The target is the DNA/RNA-binding protein Alba from the TACK group: MSKETEIFVGKKPPMNYVLACLTAFHEGASEVVIKARGQSISKAVDVVEVIRRKFMPDAEIRKINIGTDEIPLKDGQGRRRASSISIKLGKVKKSKAK

The starting antibody Fv, numbered sequentially along each chain: VH: EVQLVESGGGLVQPGGSLKLSCAASGFTTFLYEMNWVRQAPGKGLEWVARISNIYFGGDTYYADSVKDRFTISRDDSKNTAYLQMNNLKTEDTAVYYCARARNGVEYYIDYWGQGTLVTVSS VL: QTVVTQEPSLTVSPGGTVTLTCGSSTGALTDDDEINWVQQKPGQAPRGLIGSEFIRLSGTPARFSGSLLGGKAALTLSGVQPEDEAEYYCLLFTSSGNVFGGGTKLTVL

Predicted starting complex, target first:
């Protein structure tokens, strides 16, 4: 059974989210799901690419989902829509490195 | 299991020096921020110093009360953090705790050691 | 320099509800501020309870909850148990260092 951790990308610098993902893998997660909405979607892609290119070059993108989320307004009156992304990143076993 | 074990405490005269060690096990330190927190007898917690992980530059931060006298450092190859304490004063008498923090999505200190006693007395 | 202020002591009956507060000398706390809550029982090392964004840390009972209340951080204990008798510290993470409050001694009577 895979151990899965979700990371929601927000307003912090990309390296905070990169570090969160690396820490999850270090602590035994087999998969990390990187999620973002709206303007944070570009940052989420950046986070995944920094992980794969700089830290875990053999990590696999296992699934990408895009969609629309409905989010309650701050005042509780109504909802807004935001684009969303979910990127599932998986750790590859070293026996494949051959 | 995550553990932090402090060592190097003891009795020292004012003006003296001590070096504390915090040996970590059950995790590798290079991803984490390491903190020293002290507690004088009968008093509350006082933050002393922190050192960020190498991906945040390993930057060091100090409480004003210890700045220029104390130096926090880390050796991730030994899974250990250190606190060099120079020019010790009687008000530095305390139990010194090592603590691990995450500084990713949310900031929090999640594991603490049992502490090591430093007594500064003539 | 930043001072973090907490009630020195509070008393609650078993099963009751109590709210501890944490204020900053630099102004009202907002959801951008990173606040931790730390528990210390007599004779023991401190233990993390609540992290930033009010995340309950591993092993923190559900009766503990963090919130932002009137420009202060708040720790609410609902259904207080005798073992909750402890000292509770608020910690503010800042760009120049961390700051503990003076701690609140919670007595369960």
């Amino acid at each position: 059974m895979s151990k899965e951790t979700e990371i929601f990308v927000g307003k912090k610098p990309p390296m905070n989210y990169v570090l969160a993902c690396l820490t999850a893998f270090h602590e035994g997660a087999s998969e990390v799901v990187i999620k973002a909405r709206g303007q944070s979607i570009s940052k989420a892609v950046d986070v995944v690419e920094v992980i794969r290119r700089k830290f875990m070059p053999d990590a696999e993108i296992r699934k990408i989902n895009i969609g629309t989320d409905e989010i309650p307004l701050k005042d509780g009156q109504g909802r807004r829509r935001a684009s969303s992304i979910s990127i599932k990143l998986g750790k590859v076993k070293k026996s494949k490195a051959k | 299991e995550v553990q932090l074990v402090e060592s190097g405490g003891g009795l020292v005269q004012p003006g003296g020096s001590l070096k504390l060690s915090c040996a970590a096990s059950g995790f590798t330190t290079f991803l984490y921020e390491m903190n020293w927190v002290r507690q004088a007898p009968g008093k509350g917690l006082e933050w002393v110093a922190r050192i960020s992980n190498i991906y945040f530059g390993g930057d060091t931060y100090y409480a004003d009360s210890v700045k220029d006298r104390f130096t926090i450092s880390r050796d991730d190859s030994k899974n250990t953090a250190y606190l060099q304490m120079n020019n010790l004063k009687t008000e530095d008498t305390a139990v010194y705790y090592c603590a691990r923090a995450r500084n990713g999505v949310e900031y929090y200190i999640d594991y603490w050691g049992q502490g090591t006693l430093v007594t500064v007395s003539s | 320099q930043t001072v973090v202020t907490q009630e020195p002591s509070l008393t609650v009956s078993p099963g009751g509800t109590v709210t501890l507060t944490c204020g900053s000398s630099t102004g009202a706390l907002t959801d951008d501020d990173e606040i931790n809550w730390v528990q210390q029982k007599p004779g023991q090392a401190p233990r993390g309870l609540i992290g930033s964004e009010f995340i309950r840390l591993s092993g923190t009972p559900a009766r503990f909850s963090g919130s932002l209340l009137g420009g202060k951080a708040a720790l609410t204990l609902s259904g207080v148990q005798p073992e909750d008798e402890a000292e509770y510290y608020c910690l503010l993470f800042t760009s120049s260092g961390n700051v503990f409050g003076g701690g609140t001694k919670l007595t369960v009577l």

All structures and changes in binding described here are computed predictions, and none has been checked by experiment.

## Design 1

Heavy-chain Tyr32→Asn/Arg100→Ser/Gly104→Asn replaces two partners of target Glu27: Tyr32, which also touches target Thr23, and the salt-bridging Arg100. Gly104 makes backbone hydrogen bonds to target Lys12 and Asn16.

Predicted affinity falls sharply from the starting design, our first reference. No reliable pose emerges, and the swaps' effects cannot be separated.

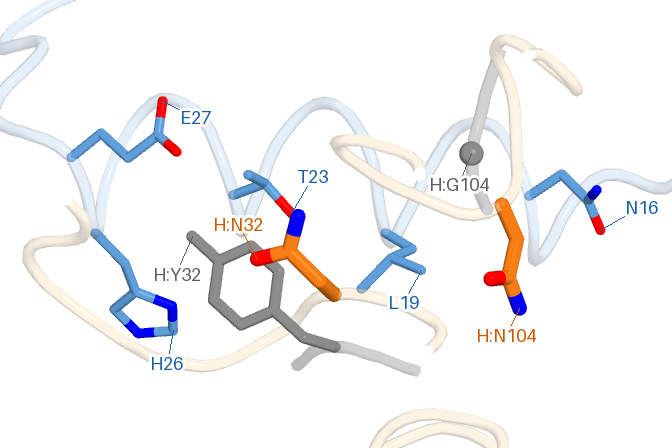
Heavy-chain Gly104→Asn/Tyr32→Asn near target Asn16, Thr23 and Glu27, with old side chains gray, new ones orange and target residues blue. Throughout, dashed lines are the polar contacts of just the one model drawn; a bond that most other predictions lack is treated as absent in the text.

## Design 2

Heavy-chain Tyr32→Lys/Arg100→Ala changes the same partners of target Glu27, while light-chain Glu34→Asp shortens an acid paired with target Lys12.

The design scores far below the reference, and its placement is uncertain. Both designs so far remove Arg100, so losing its salt bridge is a plausible shared cause.

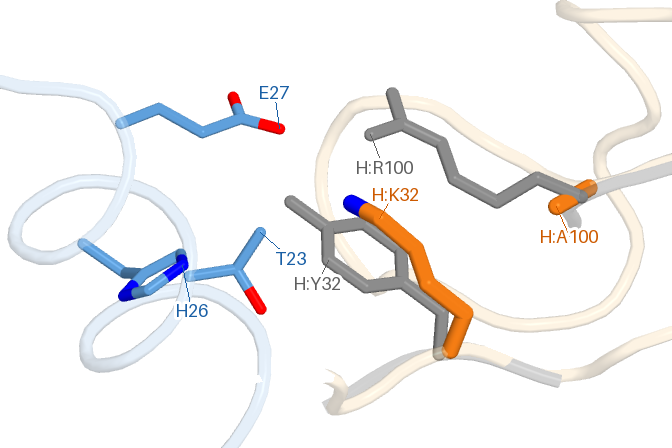
Heavy-chain Tyr32→Lys/Arg100→Ala, overlaid on the reference pose, near target Thr23, His26 and Glu27.

## Design 3

Heavy-chain Thr28→Ser trims a methyl group from a residue that rests against target His26 and hydrogen-bonds to it.

Predicted affinity is essentially unchanged, and the reference stays. Serine keeps only the backbone hydrogen bond, suggesting that the side-chain contacts add little.

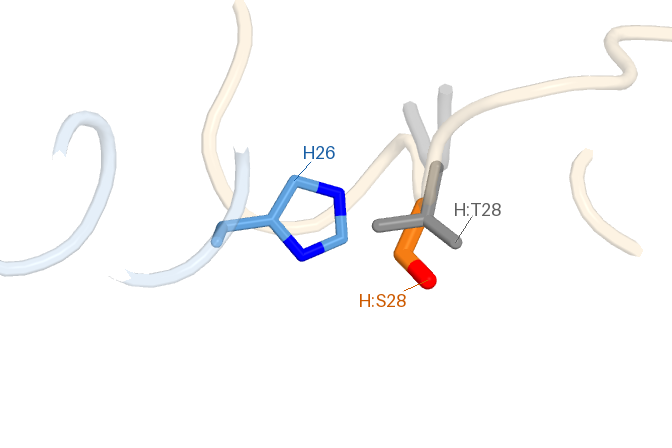
Heavy-chain Thr28→Ser beside target His26.

## Design 4

Heavy-chain Tyr32→Phe removes the hydroxyl from a residue that lies against target Thr23 and hydrogen-bonds to Glu27.

This swap is predicted to strengthen binding, and the design becomes the reference. Phenylalanine only grazes those residues, so the contacts do not explain the gain. Perhaps the hydroxyl's bond does not repay the cost of shedding its water.

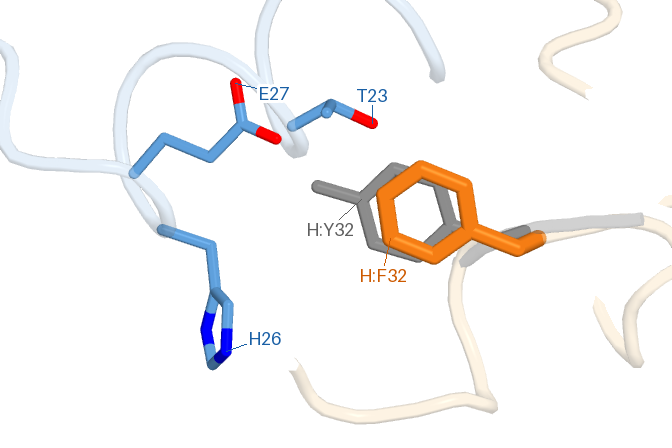
Heavy-chain Tyr32→Phe near target Thr23, His26 and Glu27.

## Design 5

Heavy-chain Thr28→Asn/Tyr107→Phe comes with light-chain Glu34→Asp. In the reference, Thr28 hydrogen-bonds to target His26, Tyr107 brushes target Lys12, and Glu34 forms a salt bridge with that lysine.

Predicted affinity falls steeply. Asp34 keeps the bridge and Phe107 settles against the lysine, but Asn28 hardly reaches the histidine. Elsewhere, heavy-chain Leu31 loses target Thr23 and Gly104 loses its bond to target Lys12. New contacts with target Asn16 and Ala20 apparently do not compensate.

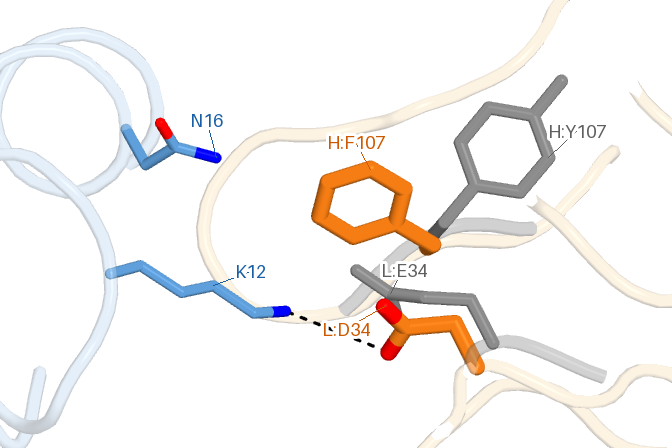
Heavy-chain Tyr107→Phe and light-chain Glu34→Asp near target Lys12 and Asn16.

## Design 6

Heavy-chain Tyr107→Asn puts a small amide in place of the ring that brushes target Lys12.

It scores below the reference. Asparagine makes equally faint contact, leaving the loss unexplained.

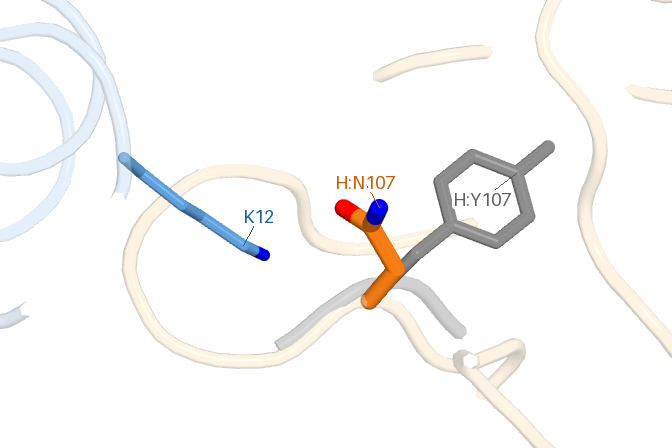
Heavy-chain Tyr107→Asn beside target Lys12.

## Design 7

Heavy-chain Tyr55→Ile/Tyr107→Asp joins light-chain Glu53→Thr. Tyr55 lies against target Met15, Leu22 and Phe55, Tyr107 skims target Lys12, and Glu53 has no lasting target contact.

Predicted affinity rises, and all three swaps enter the reference. Ile55 meets target Leu19, Leu22 and Phe55, a greasy patch that may suit a branched hydrocarbon. Asp107 still only skims the lysine, though their opposite charges could help. Thr53 makes no steady contact, and heavy-chain Gly104 loses its bond to target Lys12. No single swap can take the credit.

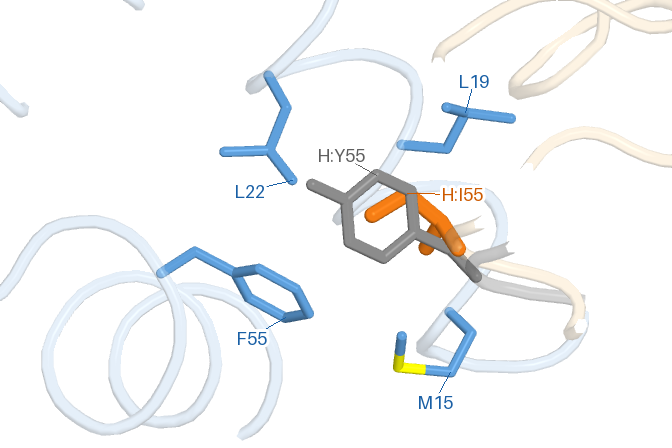
Heavy-chain Tyr55→Ile among target Met15, Leu19, Leu22 and Phe55.

## Design 8

Heavy-chain Leu31→Met/Ile55→Phe/Val105→Glu alters three hydrophobic residues. Leu31 covers target Leu19, Leu22, Thr23 and His26, and Ile55 occupies the greasy patch. Val105 touches target Tyr17 and makes a backbone bond to target Lys12.

The combination is predicted to weaken binding greatly. Met31 and the new phenylalanine keep their predecessors' partners, but heavy-chain Asn53 and Phe56 lose target Leu19. Glu105 leaves target Tyr17 for Ile7 and the backbone of Phe8. Disrupted hydrophobic packing may outweigh its new hydrogen bond.

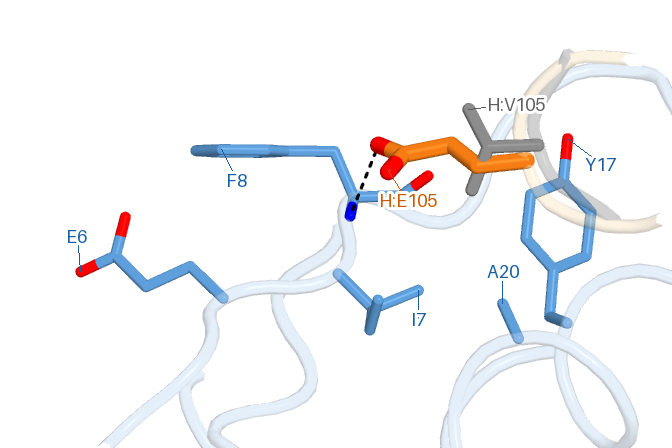
Heavy-chain Val105→Glu near target Ile7, Phe8 and Tyr17.

## Design 9

Heavy-chain Asn53→Ser/Gly104→Lys shrinks a residue touching target Leu19 and adds a long, charged side chain where the backbone bonds to target Asn16.

The pair scores far below the reference, with no dependable pose. Lysine may be hard to accommodate where glycine approaches so closely.

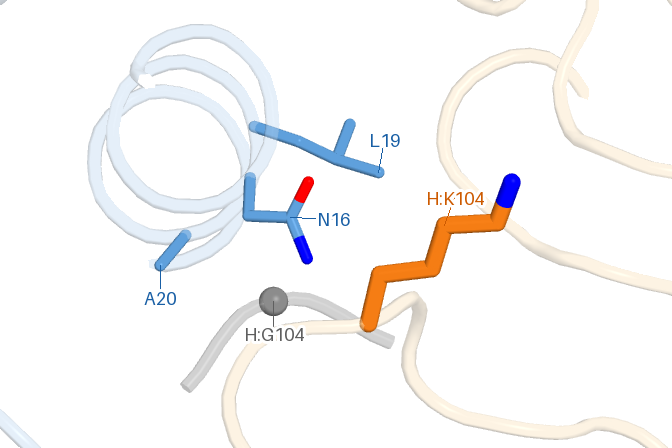
Heavy-chain Gly104→Lys near target Asn16, Leu19 and Ala20.

## Design 10

Heavy-chain Leu31→Ser/Val105→Trp replaces the leucine lying along the target helix from Leu19 to His26 and the valine against target Tyr17.

Predicted affinity falls a long way, and the complex cannot be modelled with confidence. Serine probably gives up hydrophobic contact, while tryptophan may crowd its site.

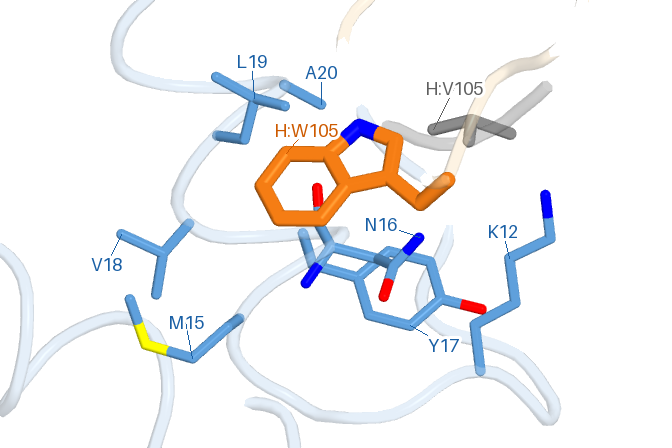
Heavy-chain Val105→Trp, overlaid on the reference pose, near target Lys12, Asn16 and Tyr17.

## Design 11

Heavy-chain Phe56→Gln replaces a ring touching target Met15, Asn16 and Leu19, and light-chain Asp32→Glu lengthens the acid paired with target Lys11.

The design scores about level with the reference and is not kept. Gln56 still touches target Leu19 and now hydrogen-bonds to Asn16, perhaps offsetting lost packing. Glu32 preserves the salt bridge.

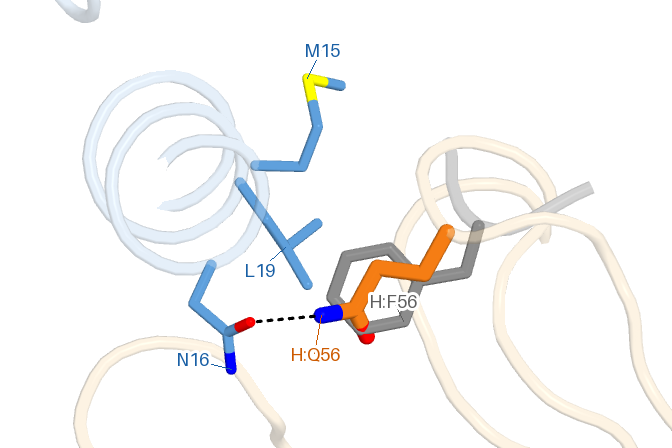
Heavy-chain Phe56→Gln near target Met15, Asn16 and Leu19.

## Design 12

Heavy-chain Thr28→Arg puts a long, positive side chain on the residue that touches and hydrogen-bonds to target His26.

Predicted affinity holds steady, so threonine stays. Arginine rests against the histidine and bonds to it through the backbone, which, as with serine, may be enough.

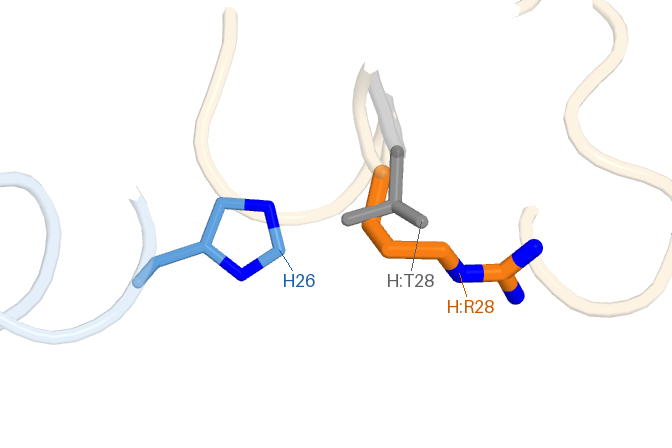
Heavy-chain Thr28→Arg beside target His26.

## Design 13

Heavy-chain Gly104→Thr/Val105→Trp enlarges neighbors that make backbone bonds to target Asn16 and Lys12, respectively. The valine also touches target Tyr17.

These swaps are predicted to weaken binding severely, and no trustworthy pose results. This stretch of the loop may have little room for bulk.

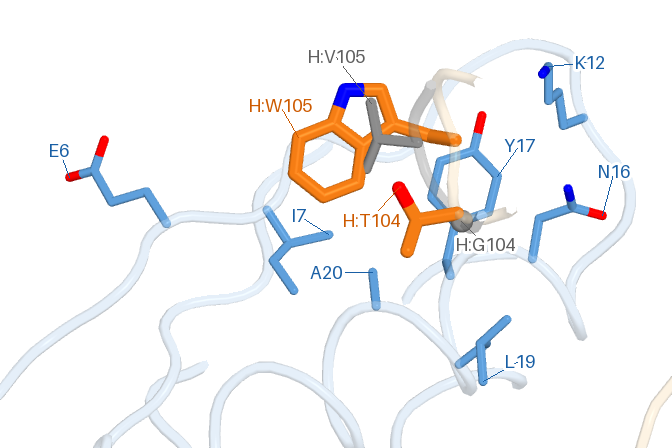
Heavy-chain Gly104→Thr/Val105→Trp near target Lys12, Asn16 and Tyr17.

## Design 14

The swaps are heavy-chain Phe56→Leu/Gly104→Trp/Asp107→Thr. Phe56 covers target Met15, Asn16 and Leu19, Gly104 bonds to target Asn16, and Asp107 grazes target Lys12.

The design scores far below the reference. Yet Leu56 keeps the same partners, Thr107 still grazes the lysine, and Trp104 spreads over target Asn16, Leu19, Ala20 and Thr23, with backbone bonds to Lys12 and Asn16. Heavy-chain Leu31 does lose target Leu22. The contacts explain this poorly, though loop strain or the lost negative charge could contribute.

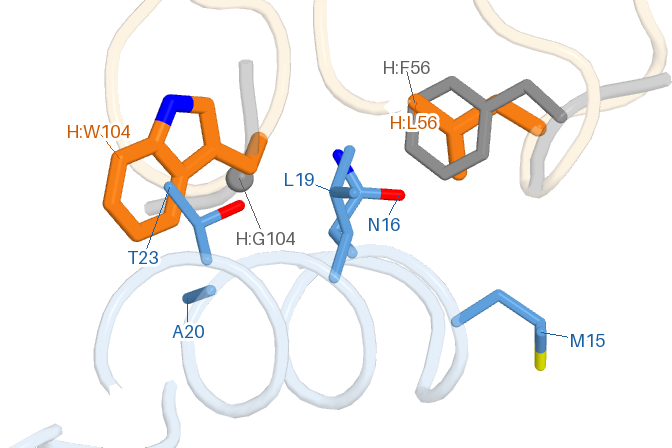
Heavy-chain Gly104→Trp/Phe56→Leu near target Met15, Asn16, Leu19, Ala20 and Thr23.

## Design 15

Heavy-chain Asn53→Tyr/Ile55→Tyr puts rings at two positions touching target Leu19. Ile55 also reaches target Leu22 and Phe55.

Predicted affinity falls heavily, and the pose is unresolved. Earlier references accommodate Tyr55, so the trouble may be Tyr53 or crowding between the rings.

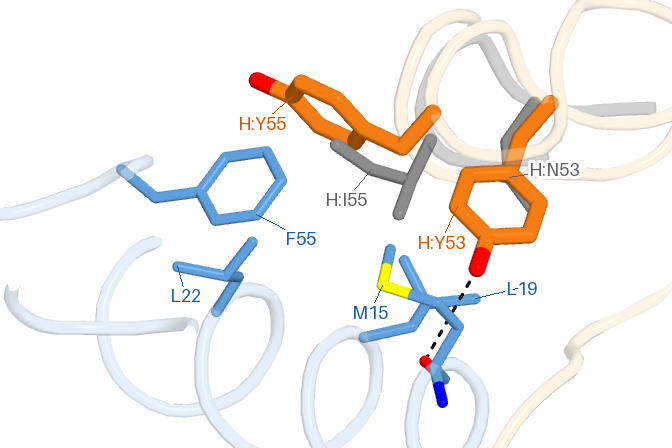
Heavy-chain Asn53→Tyr/Ile55→Tyr near target Met15, Leu19, Leu22 and Phe55.

## Design 16

Heavy-chain Asn53→Pro/Glu106→Lys replaces the amide against target Leu19 and reverses a charge that just reaches target Lys12.

The design scores above the reference and replaces it. Pro53 keeps the leucine contact, and Lys106 remains peripheral. Heavy-chain Ile55 gains target Met15, and heavy-chain Asn103 adds a backbone bond to target Asn16. Proline may stiffen its loop and offer a less polar surface, but neither swap is tested alone.

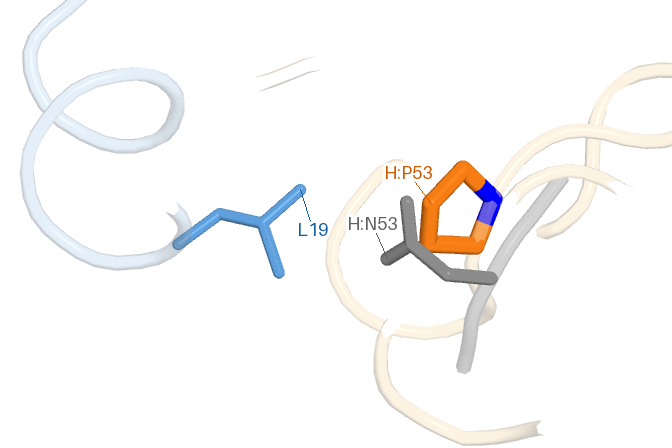
Heavy-chain Asn53→Pro beside target Leu19.

## What the target wants

Design 16 is the best overall and scores far above the start, with a confidently modelled interface. It carries heavy-chain Tyr32→Phe/Asn53→Pro/Tyr55→Ile/Glu106→Lys/Tyr107→Asp and light-chain Glu53→Thr.

Its sequence: VH: EVQLVESGGGLVQPGGSLKLSCAASGFTTFLFEMNWVRQAPGKGLEWVARISPIIFGGDTYYADSVKDRFTISRDDSKNTAYLQMNNLKTEDTAVYYCARARNGVKDYIDYWGQGTLVTVSS VL: QTVVTQEPSLTVSPGGTVTLTCGSSTGALTDDDEINWVQQKPGQAPRGLIGSTFIRLSGTPARFSGSLLGGKAALTLSGVQPEDEAEYYCLLFTSSGNVFGGGTKLTVL

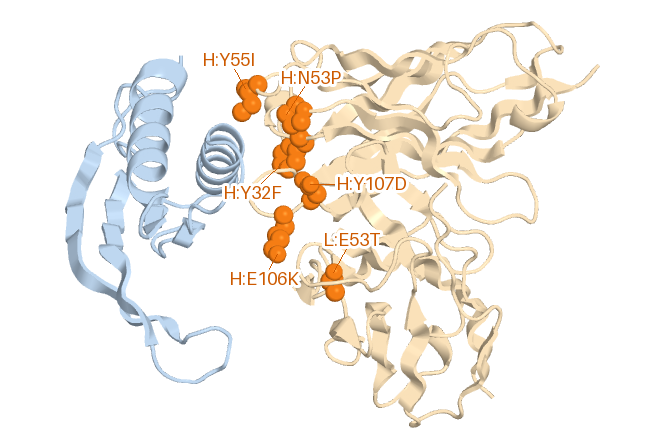
The final complex, with the target pale blue, the binder pale orange and side chains changed from the start as orange spheres.

The predictions favor a hydrophobic surface against the target's helical face of Met15, Leu19, Leu22 and Thr23, plus nearby Phe55. Heavy-chain Leu31, Phe32, Pro53, Ile55 and Phe56 supply it, although position 56 appears to accept glutamine. Heavy-chain position 28 tolerates threonine, serine or arginine beside target His26.

They also favor compact residues at heavy-chain Gly104 and Val105, where the loop backbone bonds to target Asn16 and Lys12 and the valine meets target Tyr17. Complementary charges complete the interface: heavy-chain Arg102 pairs with target Glu27, and light-chain Asp32 and Glu34 with target Lys11 and Lys12.

The changes to avoid are bulk or charge at heavy-chain 104 and 105, paired tyrosines at heavy-chain 53 and 55, replacing heavy-chain Leu31 or Arg100, and shortening light-chain Glu34. Each accompanies a large predicted loss, though always in a design with several swaps.